The starting design is a 122-residue nanobody directed at a YlxR domain-containing protein from Actinomycetes. Structures and binding effects throughout are computational predictions, not measurements.

Target sequence: MVQRRGSDLTHIGPVRTCIGCRARTLPSELLRVVVVDGAVVPDTRRRLPGRGAWLHPDPDCLRNAEKRRAFPRAFRVQGPLDVERVRGHLEQCGQEVMGSPRDQQEARKQVDPS

Starting design: QVQLVESGGGLVQAGGSLRLSCAASGFTSGFYPMAWFRRAPGKEREFVAAIGWLGGTTFYTDSVKGRFTISRDHAKNTVSLQMNSLRPEDTAVYYCAAVAYNYGTGRRYTYWGQGTRVTVSA

Computed backbone of the complex, before any changes:
Amino acid sequence: MVQRRGSDLTHIGPVRTCIGCRARTLPSELLRVVVVDGAVVPDTRRRLPGRGAWLHPDPDCLRNAEKRRAFPRAFRVQGPLDVERVRGHLEQCGQEVMGSPRDQQEARKQVDPS
Amino acid sequence: QVQLVESGGGLVQAGGSLRLSCAASGFTSGFYPMAWFRRAPGKEREFVAAIGWLGGTTFYTDSVKGRFTISRDHAKNTVSLQMNSLRPEDTAVYYCAAVAYNYGTGRRYTYWGQGTRVTVSA
């Protein structure tokens, strides 16, 4: 059985688990993050080398991951990791929602995914 | 197909309260923050409030902070806007919006409801 959405996955194809909320979903819906020099950085183009983790672009998922110390565990590293670059990325995404979307007709034309 | 249907608008006296609801259907799951926007007569649509996927992180425009509360119920696929201490300047058509992000394509999709009218009389 094939599903279009990540949270109801009885599906075909690869899935990833959000490190914050542990939901399984399609990779297209998640931000990949990697560790570079003690910092967790967003890998929006999925080109950075190394072990990755996957995160909903939702500050609550980042907070949950921090509370559970999930990043050091996932990356097999000792000590705290700086997540401020990921936090900044998520804040930018939130500001895009708060922006003034003038052209709702253009947005509706992009409802039909292929 | 994603559909957003607002309800709960109406006429209310200043100082009163209303609760708007936005029922979402046809969702393929994934991350999409949801938001309320409003358009007052003769004005551009403006942002009111937004809520993230998990429902803990919220954002509000300054003029409604402390008076409006956005909340999300995943079980019902609904987002609500509790509006307290209403003022005549809150009179507008209120629109629910959902934003879907696709990291694979880099595209952002915004889905809109039809709007629900709120009128606040002096």
């Amino acid at each position: 059985m094939v599903q279009r959405r990540g949270s109801d996955l009885t599906h075909i194809g690869p899935v990833r688990t959000c490190i914050g909320c542990r939901a399984r979903t399609l990779p297209s819906e998640l931000l990949r993050v990697v560790v570079v020099d003690g910092a967790v950085v967003p890998d929006t183009r999925r080109r950075l080398p190394g072990r990755g983790a996957w995160l909903h672009p939702d500050p609550d998922c980042l907070r949950n991951a921090e509370k559970r110390r999930a990043f050091p565990r996932a990356f097999r590293v000792q000590g705290p990791l700086d997540v401020e670059r990921v936090r900044g990325h998520l804040e930018q995404c939130g500001q895009e929602v708060m922006g003034s979307p003038r052209d709702q007709q253009e947005a509706r034309k992009q409802v039909d995914p292929s | 197909q994603v559909q957003l249907v607002e309800s709960g608008g109406g006429l209310v006296q200043a100082g009163g309260s209303l609760r708007l609801s936005c029922a979402a259907s046809g969702f393929t799951s994934g991350f999409y923050p949801m938001a309320w926007f409003r358009r007052a007569p003769g004005k551009e649509r403006e942002f009111v409030a937004a809520i993230g996927w998990l429902g803990g992180t919220t954002f509000y425009t300054d003029s409604v902070k402390g008076r409006f509360t956005i909340s999300r119920d995943h079980a019902k696929n609904t987002v609500s806007l509790q509006m307290n201490s209403l003022r005549p300047e809150d009179t507008a058509v209120y629109y629910c919006a959902a934003v879907a992000y696709n990291y694979g394509t880099g595209r952002r999709y915004t889905y809109w409801g039809q709007g629900t009218r709120v009128t606040v009389s002096a």

Numbering is sequential along each chain, not by antibody convention. The binder's CDR2 loop rests Trp53 and Leu54 on a target patch around Cys21, Asp58 and Asp60, hydrogen-bonding to both aspartates through its backbone. In CDR3, Tyr103 lies against target Leu30, Leu31, Thr44 and Pro57. Binder Pro33 and Val99 meet target Val97, while framework Phe47 and Phe59 of CDR2 cover target Met98.

## Candidate 1

The replacements are Ser29→Ala + Tyr32→Asn. Ser29 grazes target Asp8 and Glu29, and Tyr32 has no consistent partner. Benchmarked against the template (the best design so far), the variant ranks lower for predicted binding. It cannot be placed reliably, leaving the cause unclear.

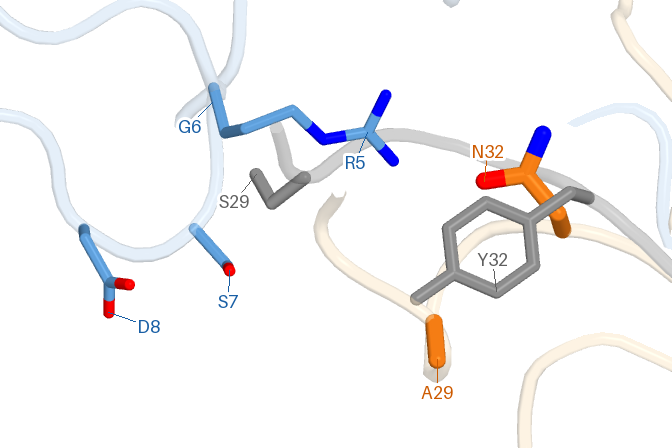
Ser29→Ala + Tyr32→Asn laid onto the earlier pose near target Arg5, Gly6, Ser7 and Asp8, with old side chains gray, new ones orange and target residues blue. Here and below, any dashes link polar atoms that lie close in one sampled model; the discussion ignores those that don't recur across predictions.

## Candidate 2

Gly30→Ala + Tyr32→Asn alters the same tyrosine and a glycine that brushes target Glu29. Against the template, the variant loses heavily on predicted affinity. No dependable pose emerges. The shared Asn32 may unsettle CDR1, but it is never tested alone.

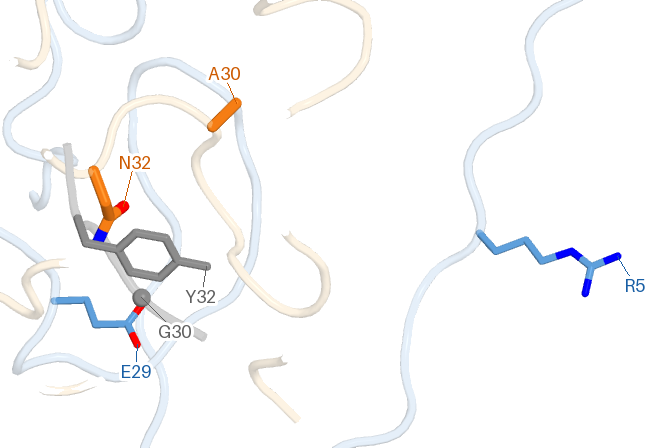
Gly30→Ala + Tyr32→Asn near target Arg5 and Glu29.

## Candidate 3

In Phe31→Val + Tyr103→Ala, the original phenylalanine skims target Glu29 and His56. The tyrosine, besides its packing, hydrogen-bonds to target His89 and, backbone to backbone, Ser28. The computed call is worse. The pose is uncertain; losing the well-packed tyrosine ring is a plausible cause, although Val31 may contribute.

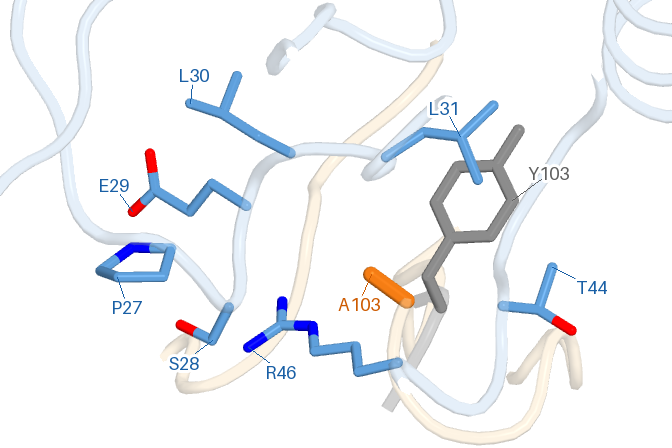
Tyr103→Ala among target Ser28, Leu30, Leu31 and Thr44.

## Candidate 4

Asn102→Asp changes a CDR3 residue in slight contact with target Ser28. Grafting it onto the template improves the modelled grip, and it is carried forward. Asp102 remains peripheral, but binder Phe31 now meets target His56, and Tyr103 meets target Glu29. The benefit may therefore come indirectly from how the loops sit.

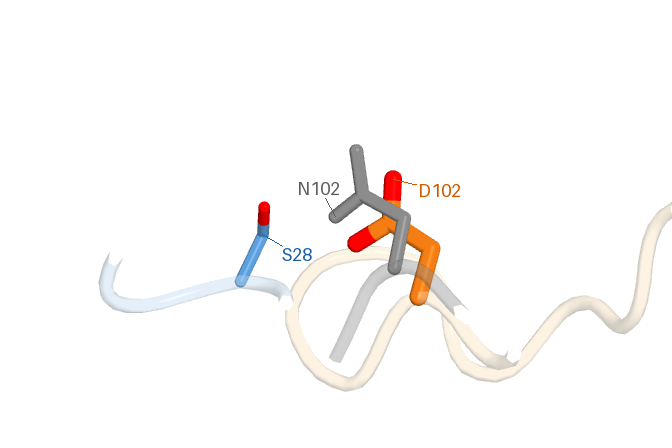
Asn102→Asp beside target Ser28.

## Candidate 5

Trp53→Tyr + Leu54→Gly replaces a tryptophan lying on target His56 and Asp58 and a leucine on target Cys21, Asp60 and Cys61. The variant ranks below the template for predicted binding. Tyr53 keeps its predecessor's partners and adds target Pro57, whereas Gly54 keeps only a backbone bond to Asp58. Lost leucine packing is the likelier cost.

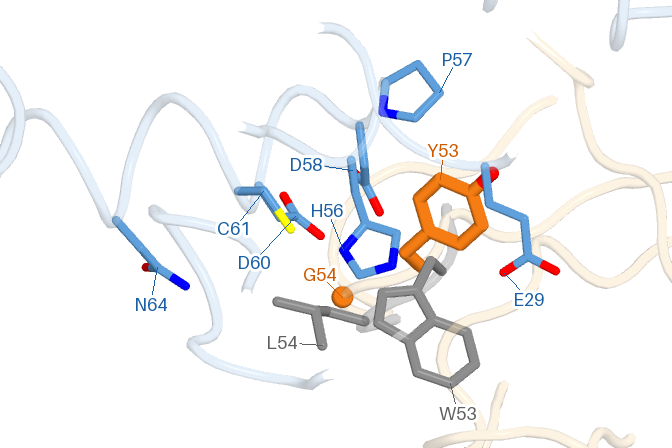
Trp53→Tyr + Leu54→Gly near target His56, Pro57, Asp58 and Cys61.

## Candidate 6

Leu54→Gly + Asp102→Asn removes the same leucine and restores asparagine beside target Ser28. The variant loses to the template on computed affinity. The Gly54 backbone bonds to target Asp58 and Asp60, but the side-chain packing disappears. Both that loss and the reversal of candidate 4 may count.

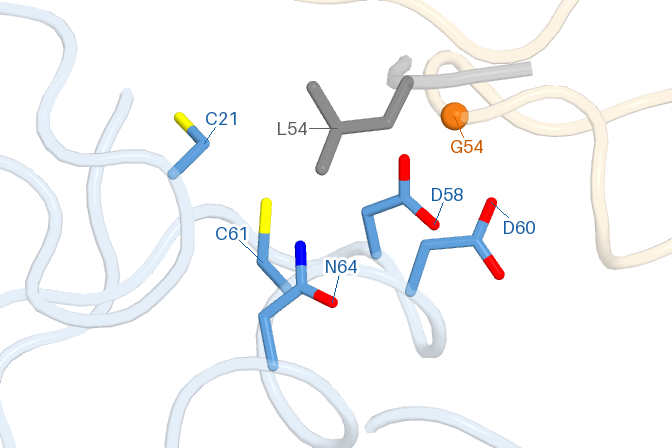
Leu54→Gly near target Cys21, Asp58, Asp60 and Cys61.

## Candidate 7

Gly56→Tyr + Val99→Trp enlarges a glycine whose backbone bonds to target Asp60 and a valine resting on target Val97. The predicted call is better, and both replacements join the template.

Tyr56 retains the bond and lies against target Asp60 and Arg63, while Trp99 stays on Val97. In the shifted pose, the backbone of binder residues 53–55 also bonds to Asp60. Broader packing and a better-held carboxylate probably help, though neither replacement can be credited alone.

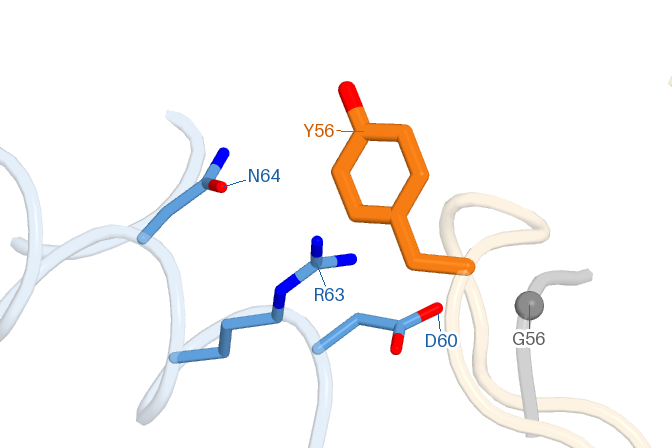
Gly56→Tyr beside target Asp60, Arg63 and Asn64.

## Candidate 8

Trp53→Arg replaces a residue that rests on target Asp58 and bonds through its backbone to Asp58 and Asp60. Grafting it in leaves the predicted grip about unchanged, so the template stands. Arg53 adds packing and a hydrogen bond with target His56, perhaps offset by binder Phe31 leaving His56 and Asp58.

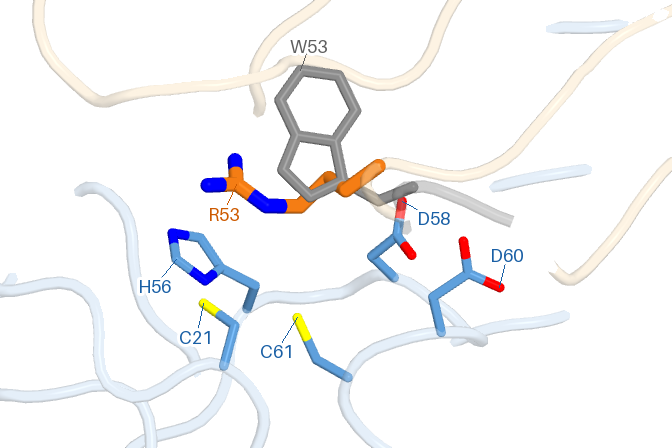
Trp53→Arg near target His56, Asp58 and Asp60.

## Candidate 9

Gly52→Leu adds bulk where glycine only grazes target Asp58 and Asp60. Benchmarked against the template, it ranks far lower for predicted binding. Leu52 reaches target Pro59, but binder Trp53 and Leu54 lose their backbone bonds to Asp60. In this loop sequence, the leucine appears to displace CDR2.

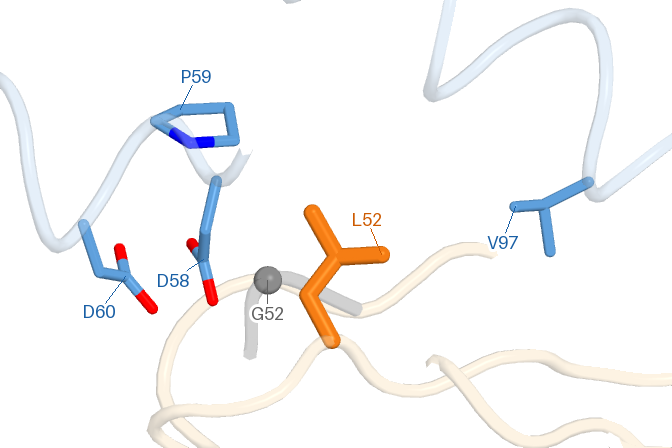
Gly52→Leu near target Asp58, Pro59 and Asp60.

## Candidate 10

Gly52→Leu + Trp53→Arg combines the preceding replacements, at positions facing target Asp58 and Asp60. The pair wins on predicted affinity and becomes the template.

Leu52 rests on target Pro59 and Asp60, while Arg53 hydrogen-bonds to target His56 and forms a salt bridge with Asp58. Binder Thr28 and Tyr32 also gain bonds to target Glu29. Neither replacement helps alone, which suggests that flexible arginine accommodates the leucine where rigid tryptophan cannot, while bringing positive charge to an acidic patch.

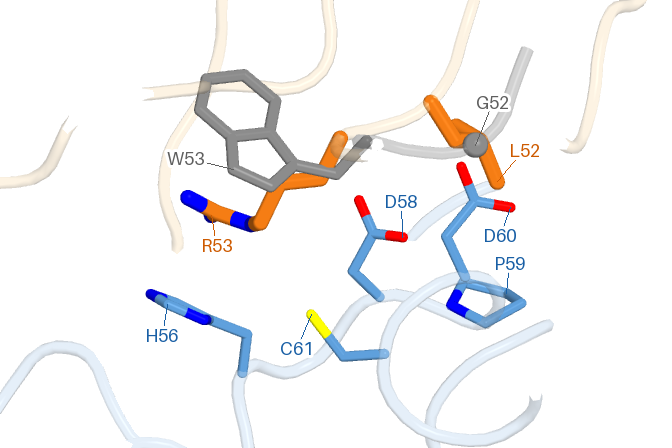
Gly52→Leu + Trp53→Arg against target His56, Asp58, Pro59 and Asp60.

## Candidate 11

Arg53→Tyr + Trp99→Ala replaces the partners of target His56, Asp58 and Val97. The computed call is far worse. Tyr53 still lies on the patch but lacks the salt bridge and His56 bond, and Ala99 scarcely reaches Val97. Binder Leu54 and Gly55 also release target Asp60, so polar and hydrophobic losses may combine.

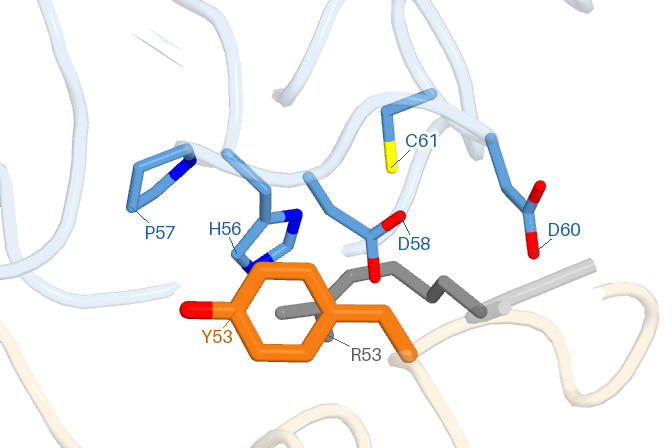
Arg53→Tyr near target His56, Pro57 and Asp58.

## Candidate 12

Arg53→Trp + Tyr56→Gly reverts the salt-bridging arginine and a tyrosine that now spans target Asp60, Arg63 and Asn64. Grafting in the pair greatly loosens the modelled grip. Trp53 offers target Asp58 no charge, and Gly56 hardly meets Asp60. Either loss could matter, as could the return of candidate 9's Leu52 and Trp53 pairing.

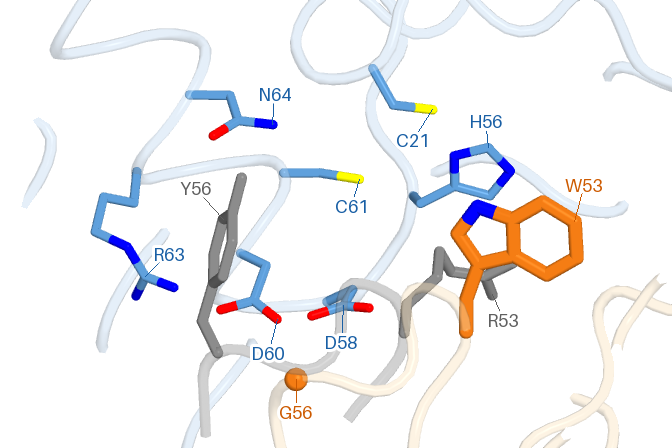
Arg53→Trp + Tyr56→Gly near target His56, Asp58, Asp60 and Arg63.

## Candidate 13

Tyr109→Gln changes a CDR3 residue with no persistent target contact. The variant ranks about equally for predicted binding and is not retained. Gln109 also finds no partner, consistent with a position outside the working interface.

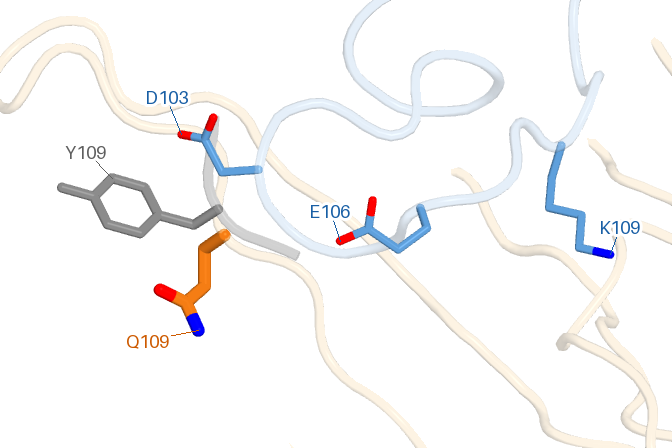
Tyr109→Gln with target Asp103, Glu106 and Lys109.

## Candidate 14

Tyr56→Lys + Tyr109→Arg changes that unengaged position and the ring that covers target Asp60 and Arg63 and hydrogen-bonds to Asn64. The variant loses to the template by a wide margin on predicted affinity. Lys56 holds only Asp60, and Arg109 just brushes target Glu29. Positive charge seems a poor substitute for the ring's fit along this helix.

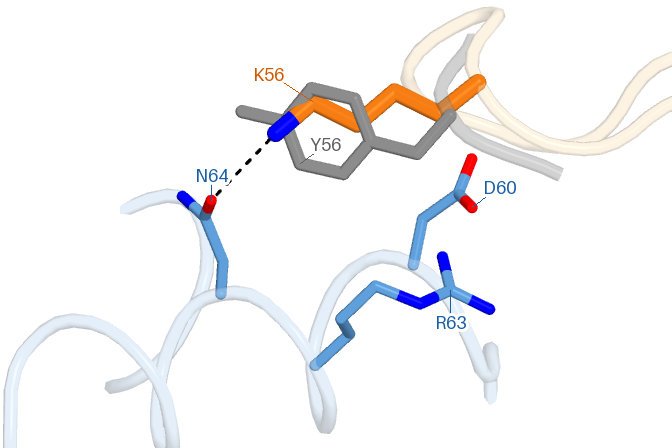
Tyr56→Lys beside target Asp60, Arg63 and Asn64.

## Candidate 15

In Leu54→Arg + Arg108→Glu, the original leucine contacts target Cys21, Asp60, Cys61 and Asn64, and the original arginine lies on target Val97, near the like-charged target Arg102. The predicted call is far worse. No reliable pose is available, but any relief of repulsion may be outweighed by disrupted packing at either site.

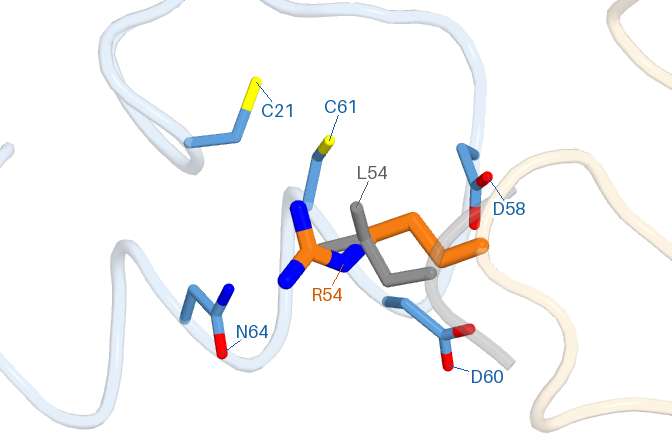
Leu54→Arg near target Cys21, Asp60, Cys61 and Asn64.

## Candidate 16

Thr28→Ser + Tyr56→Ser shortens a threonine bonded to target Glu29 and the tyrosine on target Asp60, Arg63 and Asn64. Grafting in these replacements sharply loosens the predicted grip. Binder Ser28 keeps its bond and adds packing on target Leu26. Ser56 hydrogen-bonds to Asp60 and Arg63 but loses the ring's packing, the more probable cause.

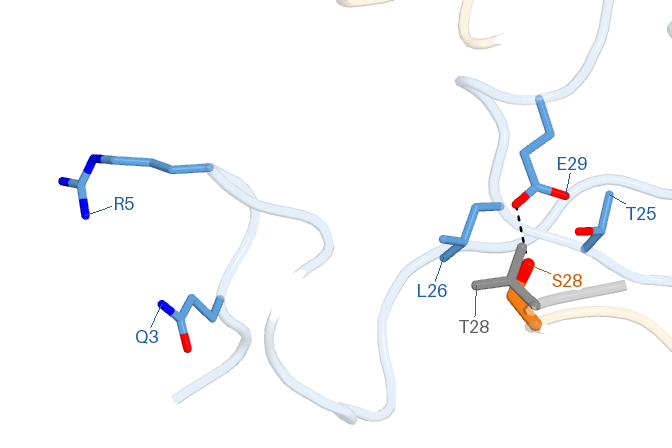
Thr28→Ser near target Thr25, Leu26 and Glu29.

## Candidate 17

Tyr32→His + Asp102→Asn changes residues that now hydrogen-bond to target Glu29 and Ser28, respectively. The variant ranks about level for computed binding, and the template stays. Both bonds disappear, while binder Ser29 picks up Glu29. This may compensate, or the earlier advantage of Asp102 may depend on context.

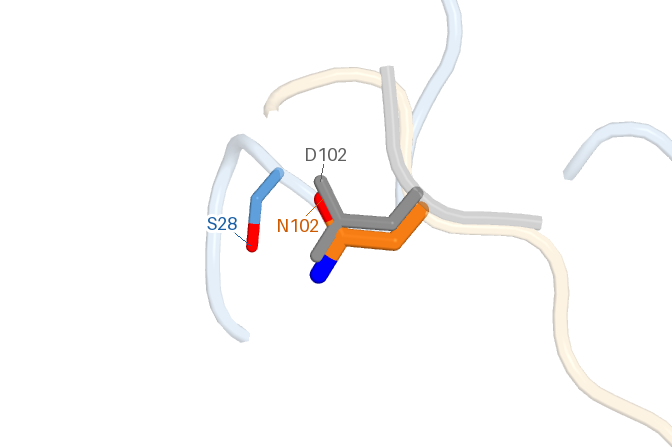
Asp102→Asn beside target Ser28.

## Candidate 18

Ser29→His enlarges a residue that skims target Arg24, Thr25 and His56. It roughly ties with the template on predicted affinity and is not adopted. His29 lies against target Leu9, Arg24 and Thr25 and bonds to the Arg24 backbone. However, binder Thr28 loses target Glu29 and Leu54 loses target Cys61, possibly cancelling the gain.

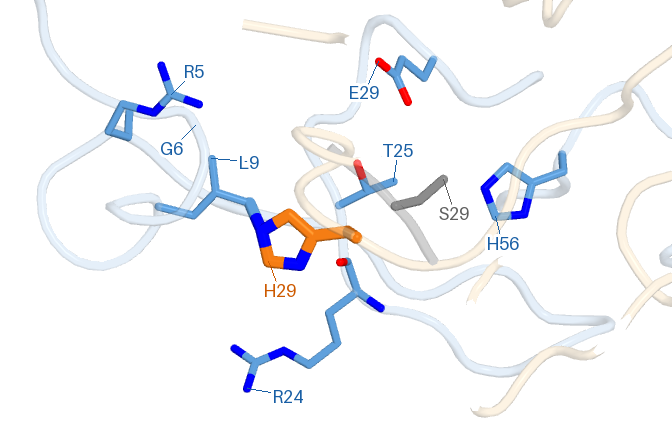
Ser29→His near target Leu9, Arg24 and Thr25.

## The best design and what the target favors

Candidate 10 is the best overall, carrying Gly52→Leu + Trp53→Arg + Gly56→Tyr + Val99→Trp + Asn102→Asp. Its predicted binding ranks far above that of the starting design, with moderate confidence in the modelled interface.

Final design: QVQLVESGGGLVQAGGSLRLSCAASGFTSGFYPMAWFRRAPGKEREFVAAILRLGYTTFYTDSVKGRFTISRDHAKNTVSLQMNSLRPEDTAVYYCAAWAYDYGTGRRYTYWGQGTRVTVSA

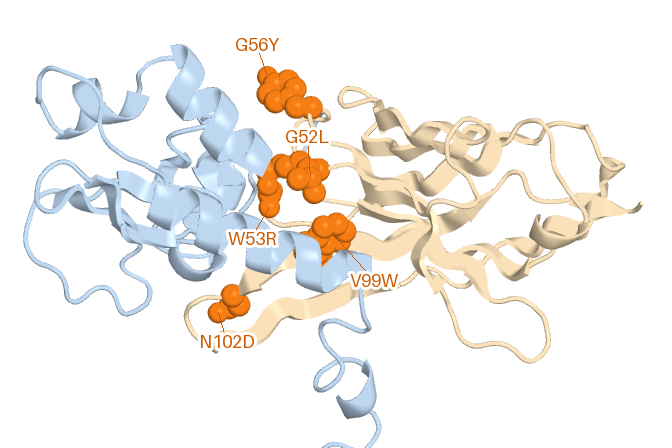
The final complex, with the target pale blue, the binder pale orange and side chains that differ from the start as orange spheres.

The predictions favor a CDR2 that holds target Asp58 and Asp60 through backbone hydrogen bonds and packs closely around them. Binder position 53 suits an arginine paired with Leu52, position 54 a hydrophobic leucine against target Cys21 and Cys61, and position 56 a tyrosine ring along target Asp60, Arg63 and Asn64. Elsewhere, the favored design keeps aromatic Tyr103 against target Leu30 and Leu31, and covers target Val97 and Met98 with Trp99, Arg108, Phe47 and Phe59, although these contributions are not isolated.

The predictions disfavor Leu52 beside Trp53. Variants with glycine or arginine at binder position 54, glycine, serine or lysine at 56, alanine at 99 or 103, or asparagine at 32 also rank lower, each alongside a second replacement. Gln109 and His29 are tolerated without predicted gain, so added peripheral contact appears to matter less than preserving the fit of CDR2.